# Editing a nanobody against a folate pathway enzyme

The target is 2-amino-4-hydroxy-6-hydroxymethyldihydropteridine diphosphokinase from Candidatus Aerophobetes: MKDQSILRIFFLKMIDVYIALGTNRGSRLDNIRLALERLRKTVVVEKISSLYLTQPVDIKGGWFINCVIKARTDKDPLQLLNCLMQIEKRMGRIRGEREKRTIDLDLLFYGEKIIKKKTLTIPHPRLHQRRFVLVPLAEINSQLKHPVFEKTIADLLRELQDFHEVEKIEQPISN

The starting binder is a 113-residue nanobody: DVQLQASGGGSVQAGGSLRLSCVASQNVSTFEFMGWYRQVPGSQRERVALILGDRNIYAGSVEGRFTISRDNAKNSIYLQMNNLKPEDSAVYYCRALKYDDYWGQGTQVTVSS

In silico complex, binder last:
């Protein structure tokens, strides 16, 4: 235990956040494991969902492995976003002409905050339309309330009209 | 284009064993996801076993009784099914996935009590 009582009181205000991880390139399990390893250096990971094999929504590409984590952070939303973007860049820029990401990290929720800026929208603007987000999120906290729609994740999933395949393939990676 | 041919099904008494085979027309080492699924008429296909990188993943109902394996030299994956139960009766399908999703035509397994 670090003995910095004054700094702890003022700077250890930890906020619950939810982050989605997705990958459709390379060794998908290794990409998720590496992303989690890097996330643990940035946030306190509290829960990790199962891994899901998911059908791509928008473009023809490889199928995804997706999961969602619950974590706690002392970073503000923009600081956290920048950390996530940095992890994505470091994992995706290996080997020359390939500038496409090997991992997608999406900030889904930052506490109960509602942020609508050009650079950051919280909650994530499309999470409520995406089965590959709602299924793993419901696994780790189905009663989480969406601050804009004032509905639980369970309610949003029940109302969802997205029929893309989402198949649980592996229990959560150990924290 | 990839062709998957499943075989090895048949009829067996409860407690018996069967080994399913799935032969691919291309090198199986190029697929990132390979596995076995099963379907009873009127139900959705369910995952039985999956090879995912260096891991084998099993449905809870078959864990400890079924074993999935891959033989790269024969371009095949296998499902060894031991201690079969009547509820294991189904059509078994092999699947291979990389960018496209490939399914075999299936092989019937019937377990009598």
């Amino acid at each position: 235990m670090k003995d910095q009582s004054i700094l702890r009181i003022f700077f250890l205000k930890m906020i619950d956040v939810y982050i989605a991880l997705g990958t459709n390139r390379g060794s998908r399990l290794d990409n998720i494991r590496l992303a989690l390893e890097r996330l643990r250096k940035t946030v306190v990971v509290e829960k990790i969902s199962s891994l899901y094999l998911t059908q791509p929504v928008d473009i023809k590409g490889g199928w995804f492995i997706n999961c969602v984590i619950k974590a706690r952070t002392d970073k503000d939303p923009l600081q956290l976003l920048n950390c996530l973007m940095q992890i994505e860049k470091r994992m995706g820029r290996i080997r020359g002409e390939r500038e496409k990401r090997t991992i997608d990290l999406d900030l889904l929720f930052y506490g109960e905050k509602i942020i609508k800026k050009k650079t950051l929208t919280i909650p994530h603007p499309r999470l409520h339309q995406r089965r590959f987000v709602l299924v793993p999120l419901a696994e780790i906290n189905s009663q989480l309330k969406h601050p804009v729609f004032e509905k639980t994740i369970a309610d949003l999933l029940r109302e969802l009209q997205d029929f893309h395949e989402v198949e649980k393939i592996e229990q959560p990676i150990s924290n | 284009d990839v062709q998957l041919q499943a075989s090895g099904g048949g009829s067996v008494q409860a407690g018996g064993s069967l080994r399913l085979s799935c032969v691919a027309s291309q090198n199986v080492s190029t697929f990132e996801f390979m596995g076995w699924y099963r379907q009873v008429p009127g139900s959705q296909r369910e995952r039985v076993a999956l090879i995912l990188g260096d891991r084998n993943i099993y449905a809870g109902s078959v864990e400890g009784r079924f074993t999935i394996s891959r033989d790269n030299a024969k371009n095949s994956i296998y499902l060894q099914m031991n201690n079969l139960k009547p509820e294991d009766s189904a059509v078994y399908y092999c699947r291979a996935l990389k960018y496209d999703d490939y399914w075999g035509q299936g092989t019937q397994v019937t377990v009598s009590s």

The site on the target combines hydrophobic side chains (L29, L53, W63, I65, I169), an acidic stretch (E165, E167, E170), two helical arginines (R28, R33) and two loop glycines (G61, G62). Numbering is sequential along each chain and follows no antibody scheme.

All structures and outcomes here are computed predictions, not laboratory measurements. Each round edits the best design so far, called the parent sequence.

Round 1. R95->V replaces a CDR3 arginine that forms salt bridges with the target's E165 and E167. The edit is predicted to be very damaging and is dropped. No reliable pose emerges, plausibly because a short, neutral valine cannot pair with either glutamate.

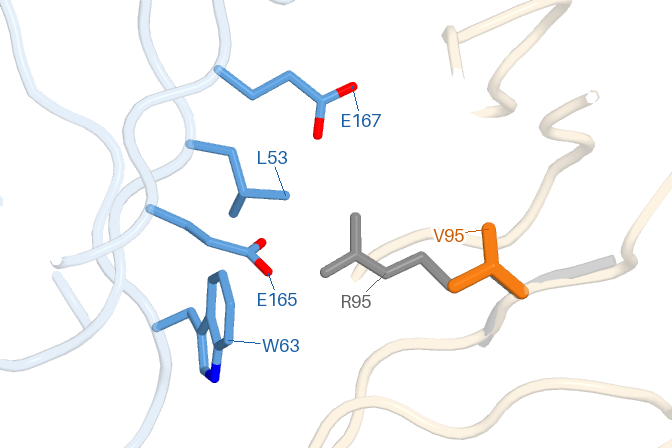
R95->V laid onto the parent sequence's pose, with the old side chain gray, the new one orange, and target L53, W63, E165 and E167 blue. These views use one predicted model apiece and draw its polar contacts as dashes; the text follows the consensus of the predictions, so the two can differ.

Round 2. R95->Y puts an aromatic ring in place of the same partner of target E165 and E167. The calculation strongly disfavors it, so R95 stays. The complex cannot be modelled with confidence, which suggests that bulk and a hydroxyl are no substitute for positive charge.

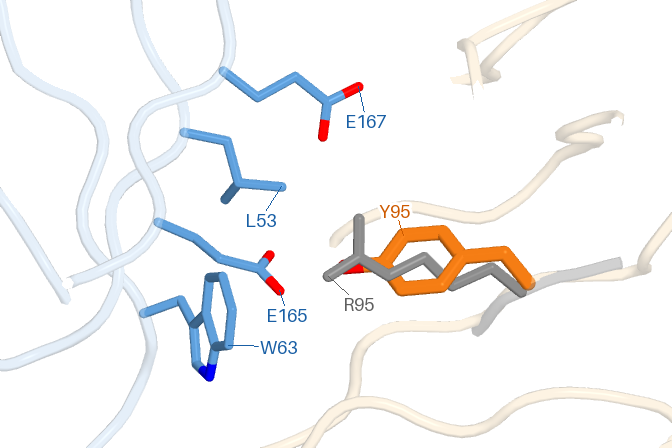
R95->Y laid onto the parent sequence's pose, near target E165 and E167.

Round 3. E32->D + L52->Y changes a CDR1 glutamate paired with target R28 and a CDR2 leucine resting on target L29. The pair is predicted to be highly advantageous, and both edits enter the parent sequence. D32 keeps the salt bridge and also lies against R28, while Y52 contacts target I65, I169 and E170 and hydrogen bonds to E170. Tyrosine's ring and polar tip seem suited to this boundary between greasy and acidic surface, though this round cannot divide the credit.

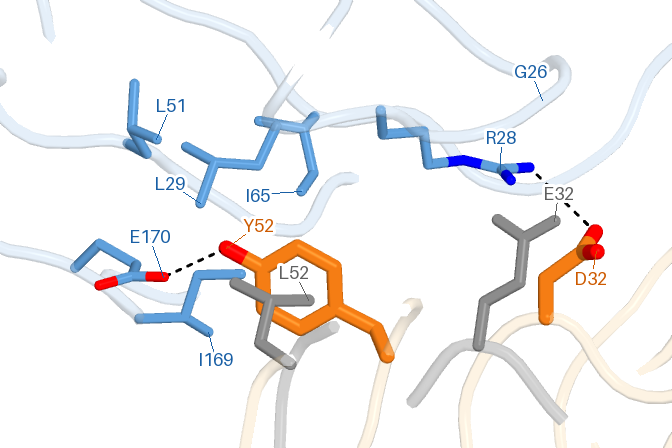
E32->D + L52->Y, with target R28, L29, I65, I169 and E170.

Round 4. V28->I enlarges a binder CDR1 residue that has no stable contact with the target. It is predicted to be tolerated, without gain, and is not kept. Isoleucine finds no lasting partner either, which probably explains the indifference.

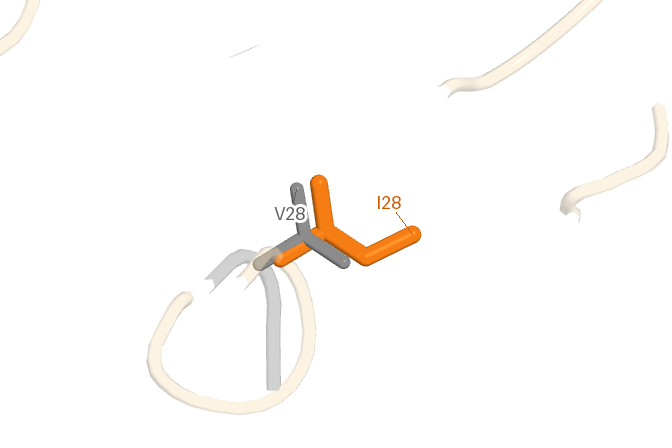
V28->I, with no target residue near enough to draw.

Round 5. L97->I moves the branch point of a CDR3 side chain touching target L53 and W63. The calculation favors it, and I97 is carried forward. Isoleucine touches only W63, and binder I57 loses contact with target E170, but the backbone of binder Y99 gains a hydrogen bond to W63. The benefit may come from how the loop settles.

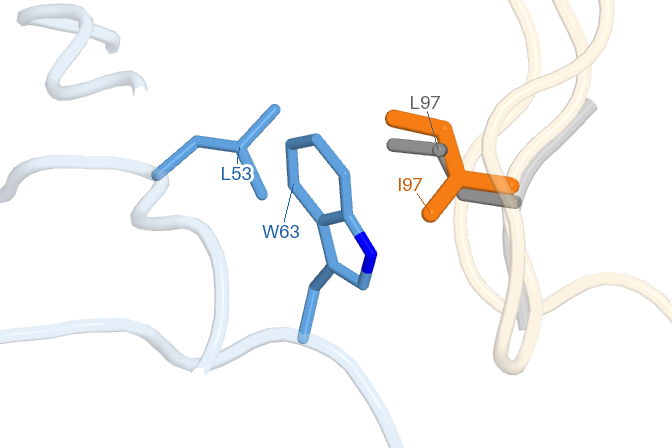
L97->I beside target L53 and W63.

Round 6. Y52->L restores leucine where tyrosine meets target I65, I169 and E170. This is predicted to be damaging, so Y52 remains. Leucine touches target R28, L29 and I65, without the hydrogen bond to E170, and the contacts of binder framework residue R47 shift. Since D32 is unchanged, this comparison supports a contribution from the tyrosine itself.

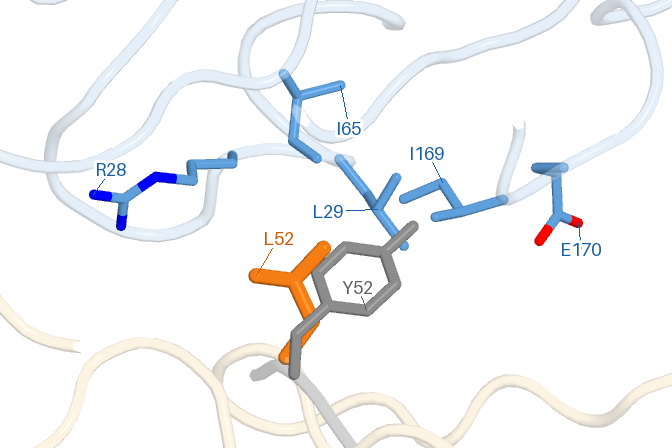
Y52->L among target R28, L29, I65, I169 and E170.

Round 7. F33->Y + Y99->F adds a hydroxyl to one ring and removes it from another. In CDR1, F33 nestles among target R28, L53, W63 and I65; in CDR3, Y99 lies on target G61 and G62 and bonds to W63 through its backbone. Strongly disfavored by the calculation, the pair is discarded. It yields no dependable pose. A hydroxyl could be costly in F33's largely hydrophobic surroundings, but neither edit is tested alone.

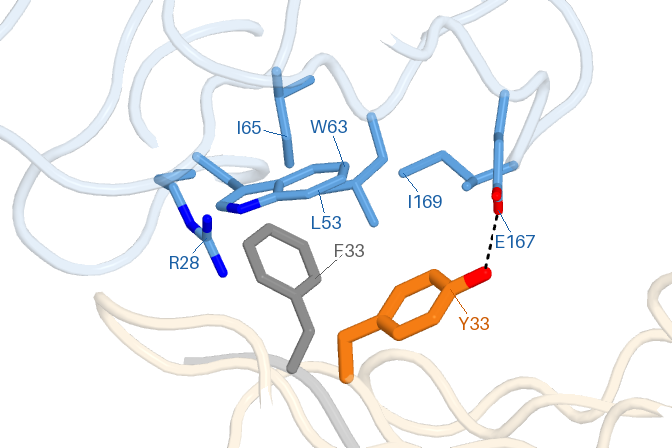
F33->Y, with target R28, L53, W63 and I65.

Round 8. R95->K offers a different positive group to arginine's partners, target E165 and E167. The calculation disfavors it, and arginine is retained. Lysine pairs only with E165, and binder R47 loses contact with target I169. Charge appears to preserve the pose, while arginine's broader head may fit the acidic stretch better.

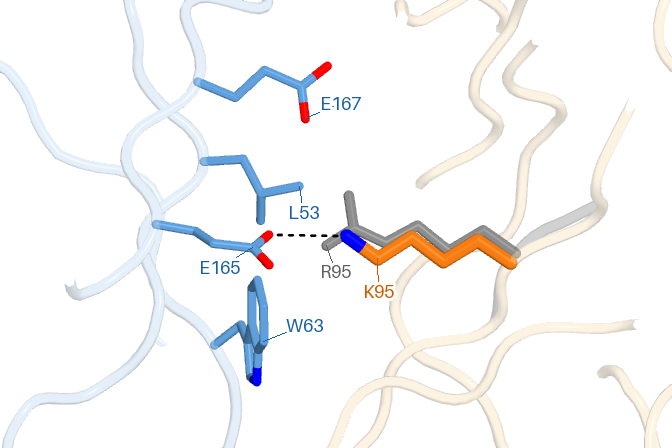
R95->K near target E165 and E167.

Round 9. Y99->K swaps the ring lying on target G61 and G62 for a flexible, charged chain. The prediction is essentially unchanged, and so is the parent sequence. Lysine only grazes the glycines and W63, suggesting that the ring's packing adds little.

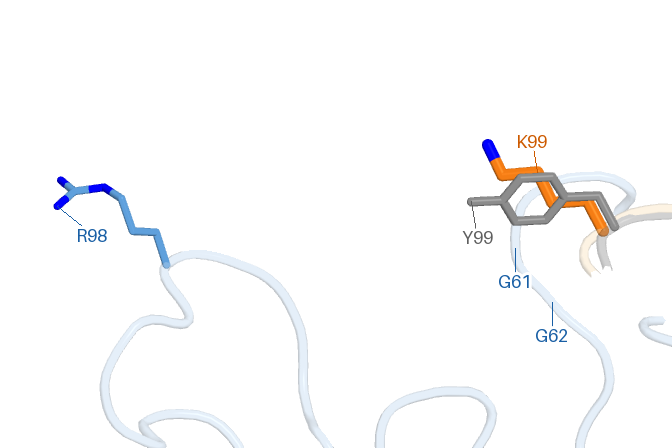
Y99->K, with target G61, G62 and R98.

Round 10. F33->M replaces the ring between target R28, L53, W63 and I65 with a flexible hydrophobic chain. The predicted damage is severe, and F33 stays. The model finds no convincing placement for the binder. Hydrophobicity alone seems insufficient here, where a flat, rigid ring can meet several neighbors at once.

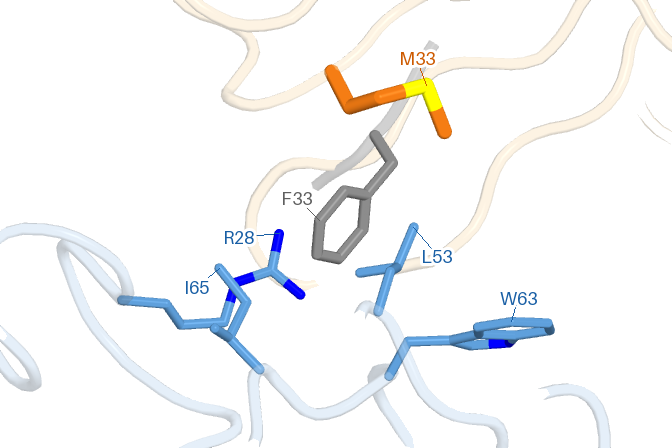
F33->M among target R28, L53, W63 and I65.

Round 11. I57->F + I97->F enlarges two isoleucines, one in CDR2 touching target I169 and one in CDR3 touching target W63. The calculation heavily disfavors the combination, and neither edit is kept. No trustworthy pose results. Crowding is a reasonable guess, but it could arise at either position.

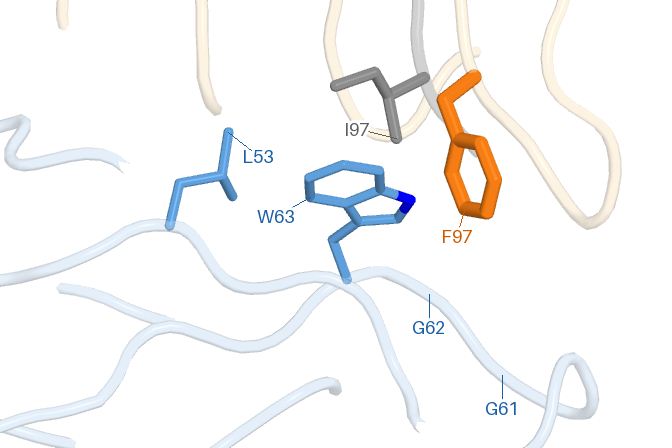
I97->F beside target L53, G61, G62 and W63.

Round 12. F33->R + Y52->I exchanges two aromatics, the first contacting target R28, L53, W63 and I65, the second I65, I169 and E170. This is predicted to be very damaging and is set aside. The pose becomes uncertain. Arginine would bring a like charge near R28, and isoleucine's side chain cannot hydrogen bond to E170, so either or both may be responsible.

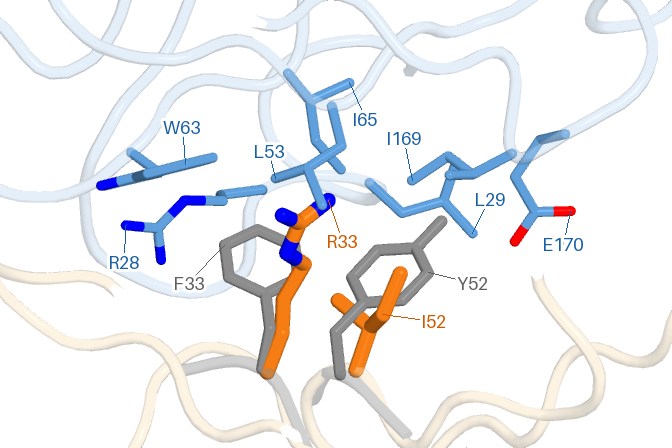
F33->R + Y52->I laid onto the parent sequence's pose, with target R28, L53, W63, I65, I169 and E170.

Round 13. Y99->R again replaces the tyrosine over target G61 and G62. Arginine is predicted to be tolerated but no better, so Y99 remains. The glycine contacts go, while the backbone hydrogen bond to target W63 survives. As with lysine, side chain identity seems to matter little.

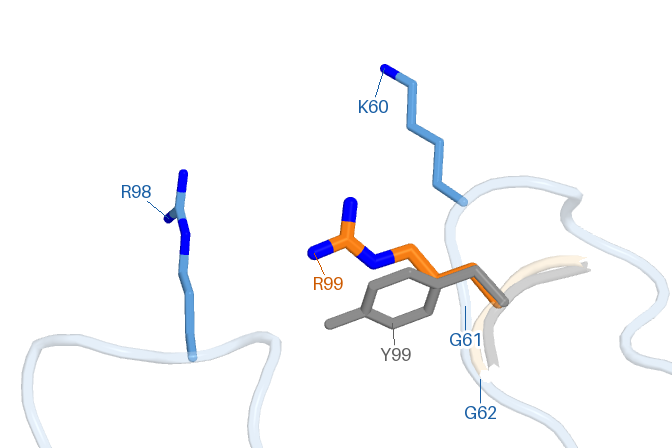
Y99->R, with target K60, G61, G62 and R98.

Round 14. D101->S changes a CDR3 aspartate that touches target W63 and sits near target E165. The edit is predicted to be advantageous and joins the parent sequence. Serine still touches W63, so the likely gain is relief from repulsion between two negative charges.

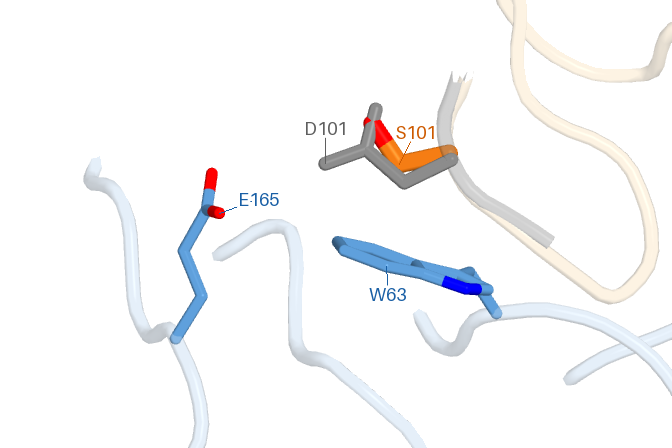
D101->S beside target W63 and E165.

Round 15. D32->W puts a large aromatic where aspartate rests against target R28 and forms a salt bridge with it. The calculation strongly disfavors this, leaving D32 in place. Tryptophan touches target R28 and G62, but the salt bridge disappears, as does binder R47's contact with target I169. Extra surface apparently cannot repay the lost charge pair.

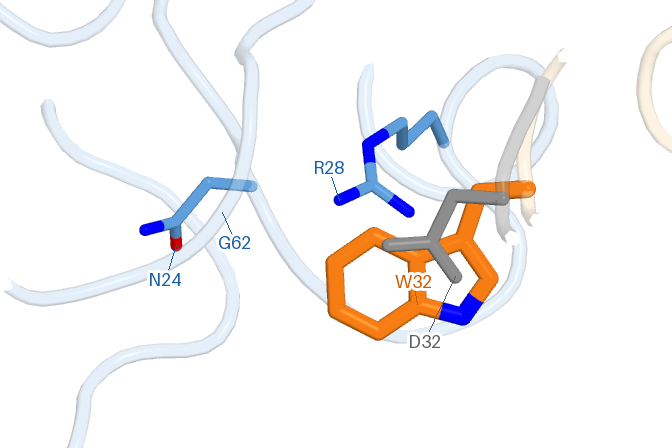
D32->W, with target N24, R28 and G62.

Round 16. K98->E reverses the charge of a binder CDR3 residue whose backbone hydrogen bonds to the backbone of target W63. It is predicted to be damaging and is not adopted. Glutamate merely brushes target G62 and W63, and the hydrogen bond is gone. The loop may shift, though the contacts do not explain why.

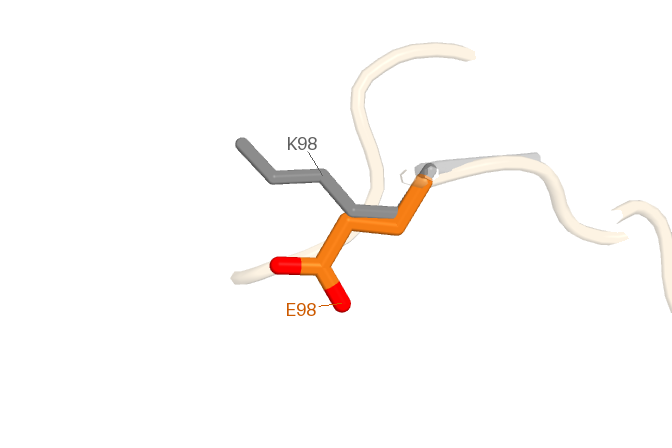
K98->E, with no target residue near enough to draw.

The best design carries E32->D + L52->Y + L97->I + D101->S. It has a confidently modelled interface and is strongly favored over the start by the calculation: DVQLQASGGGSVQAGGSLRLSCVASQNVSTFDFMGWYRQVPGSQRERVALIYGDRNIYAGSVEGRFTISRDNAKNSIYLQMNNLKPEDSAVYYCRAIKYDSYWGQGTQVTVSS

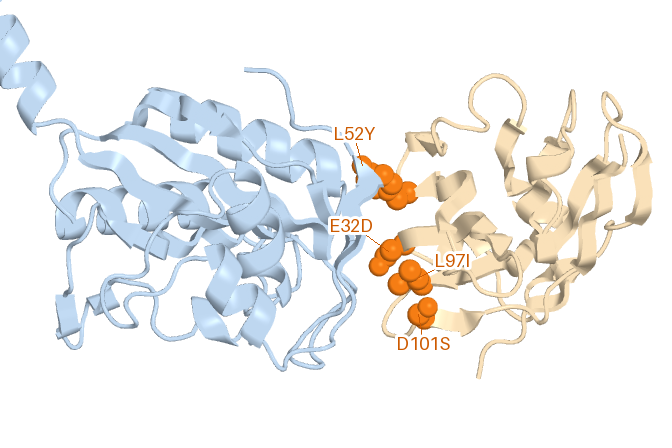
The final complex, with the target pale blue, the binder pale orange, and side chains that differ from the start as orange spheres.

For this target, the predictions favor an aromatic center flanked by complementary charges. On the binder, that means phenylalanine at 33 against target L53, W63 and I65, and tyrosine at 52 reaching target I169 and E170. Position 32 does best with an acid facing target R28. Position 95 prefers arginine to lysine beside the acidic stretch, even though it pairs only with target E165 in the final model. Around target W63, the preferred CDR3 has isoleucine at 97, lysine at 98 and a small, neutral serine at 101, with backbone hydrogen bonds from 98 and 99.

Binder positions 28 and 99 tolerate the single edits tried. The predictions argue against removing the charge at 95, giving up the ring at 33 or 52, placing tryptophan at 32, enlarging 57 and 97 together, or having an acid at 98 or 101.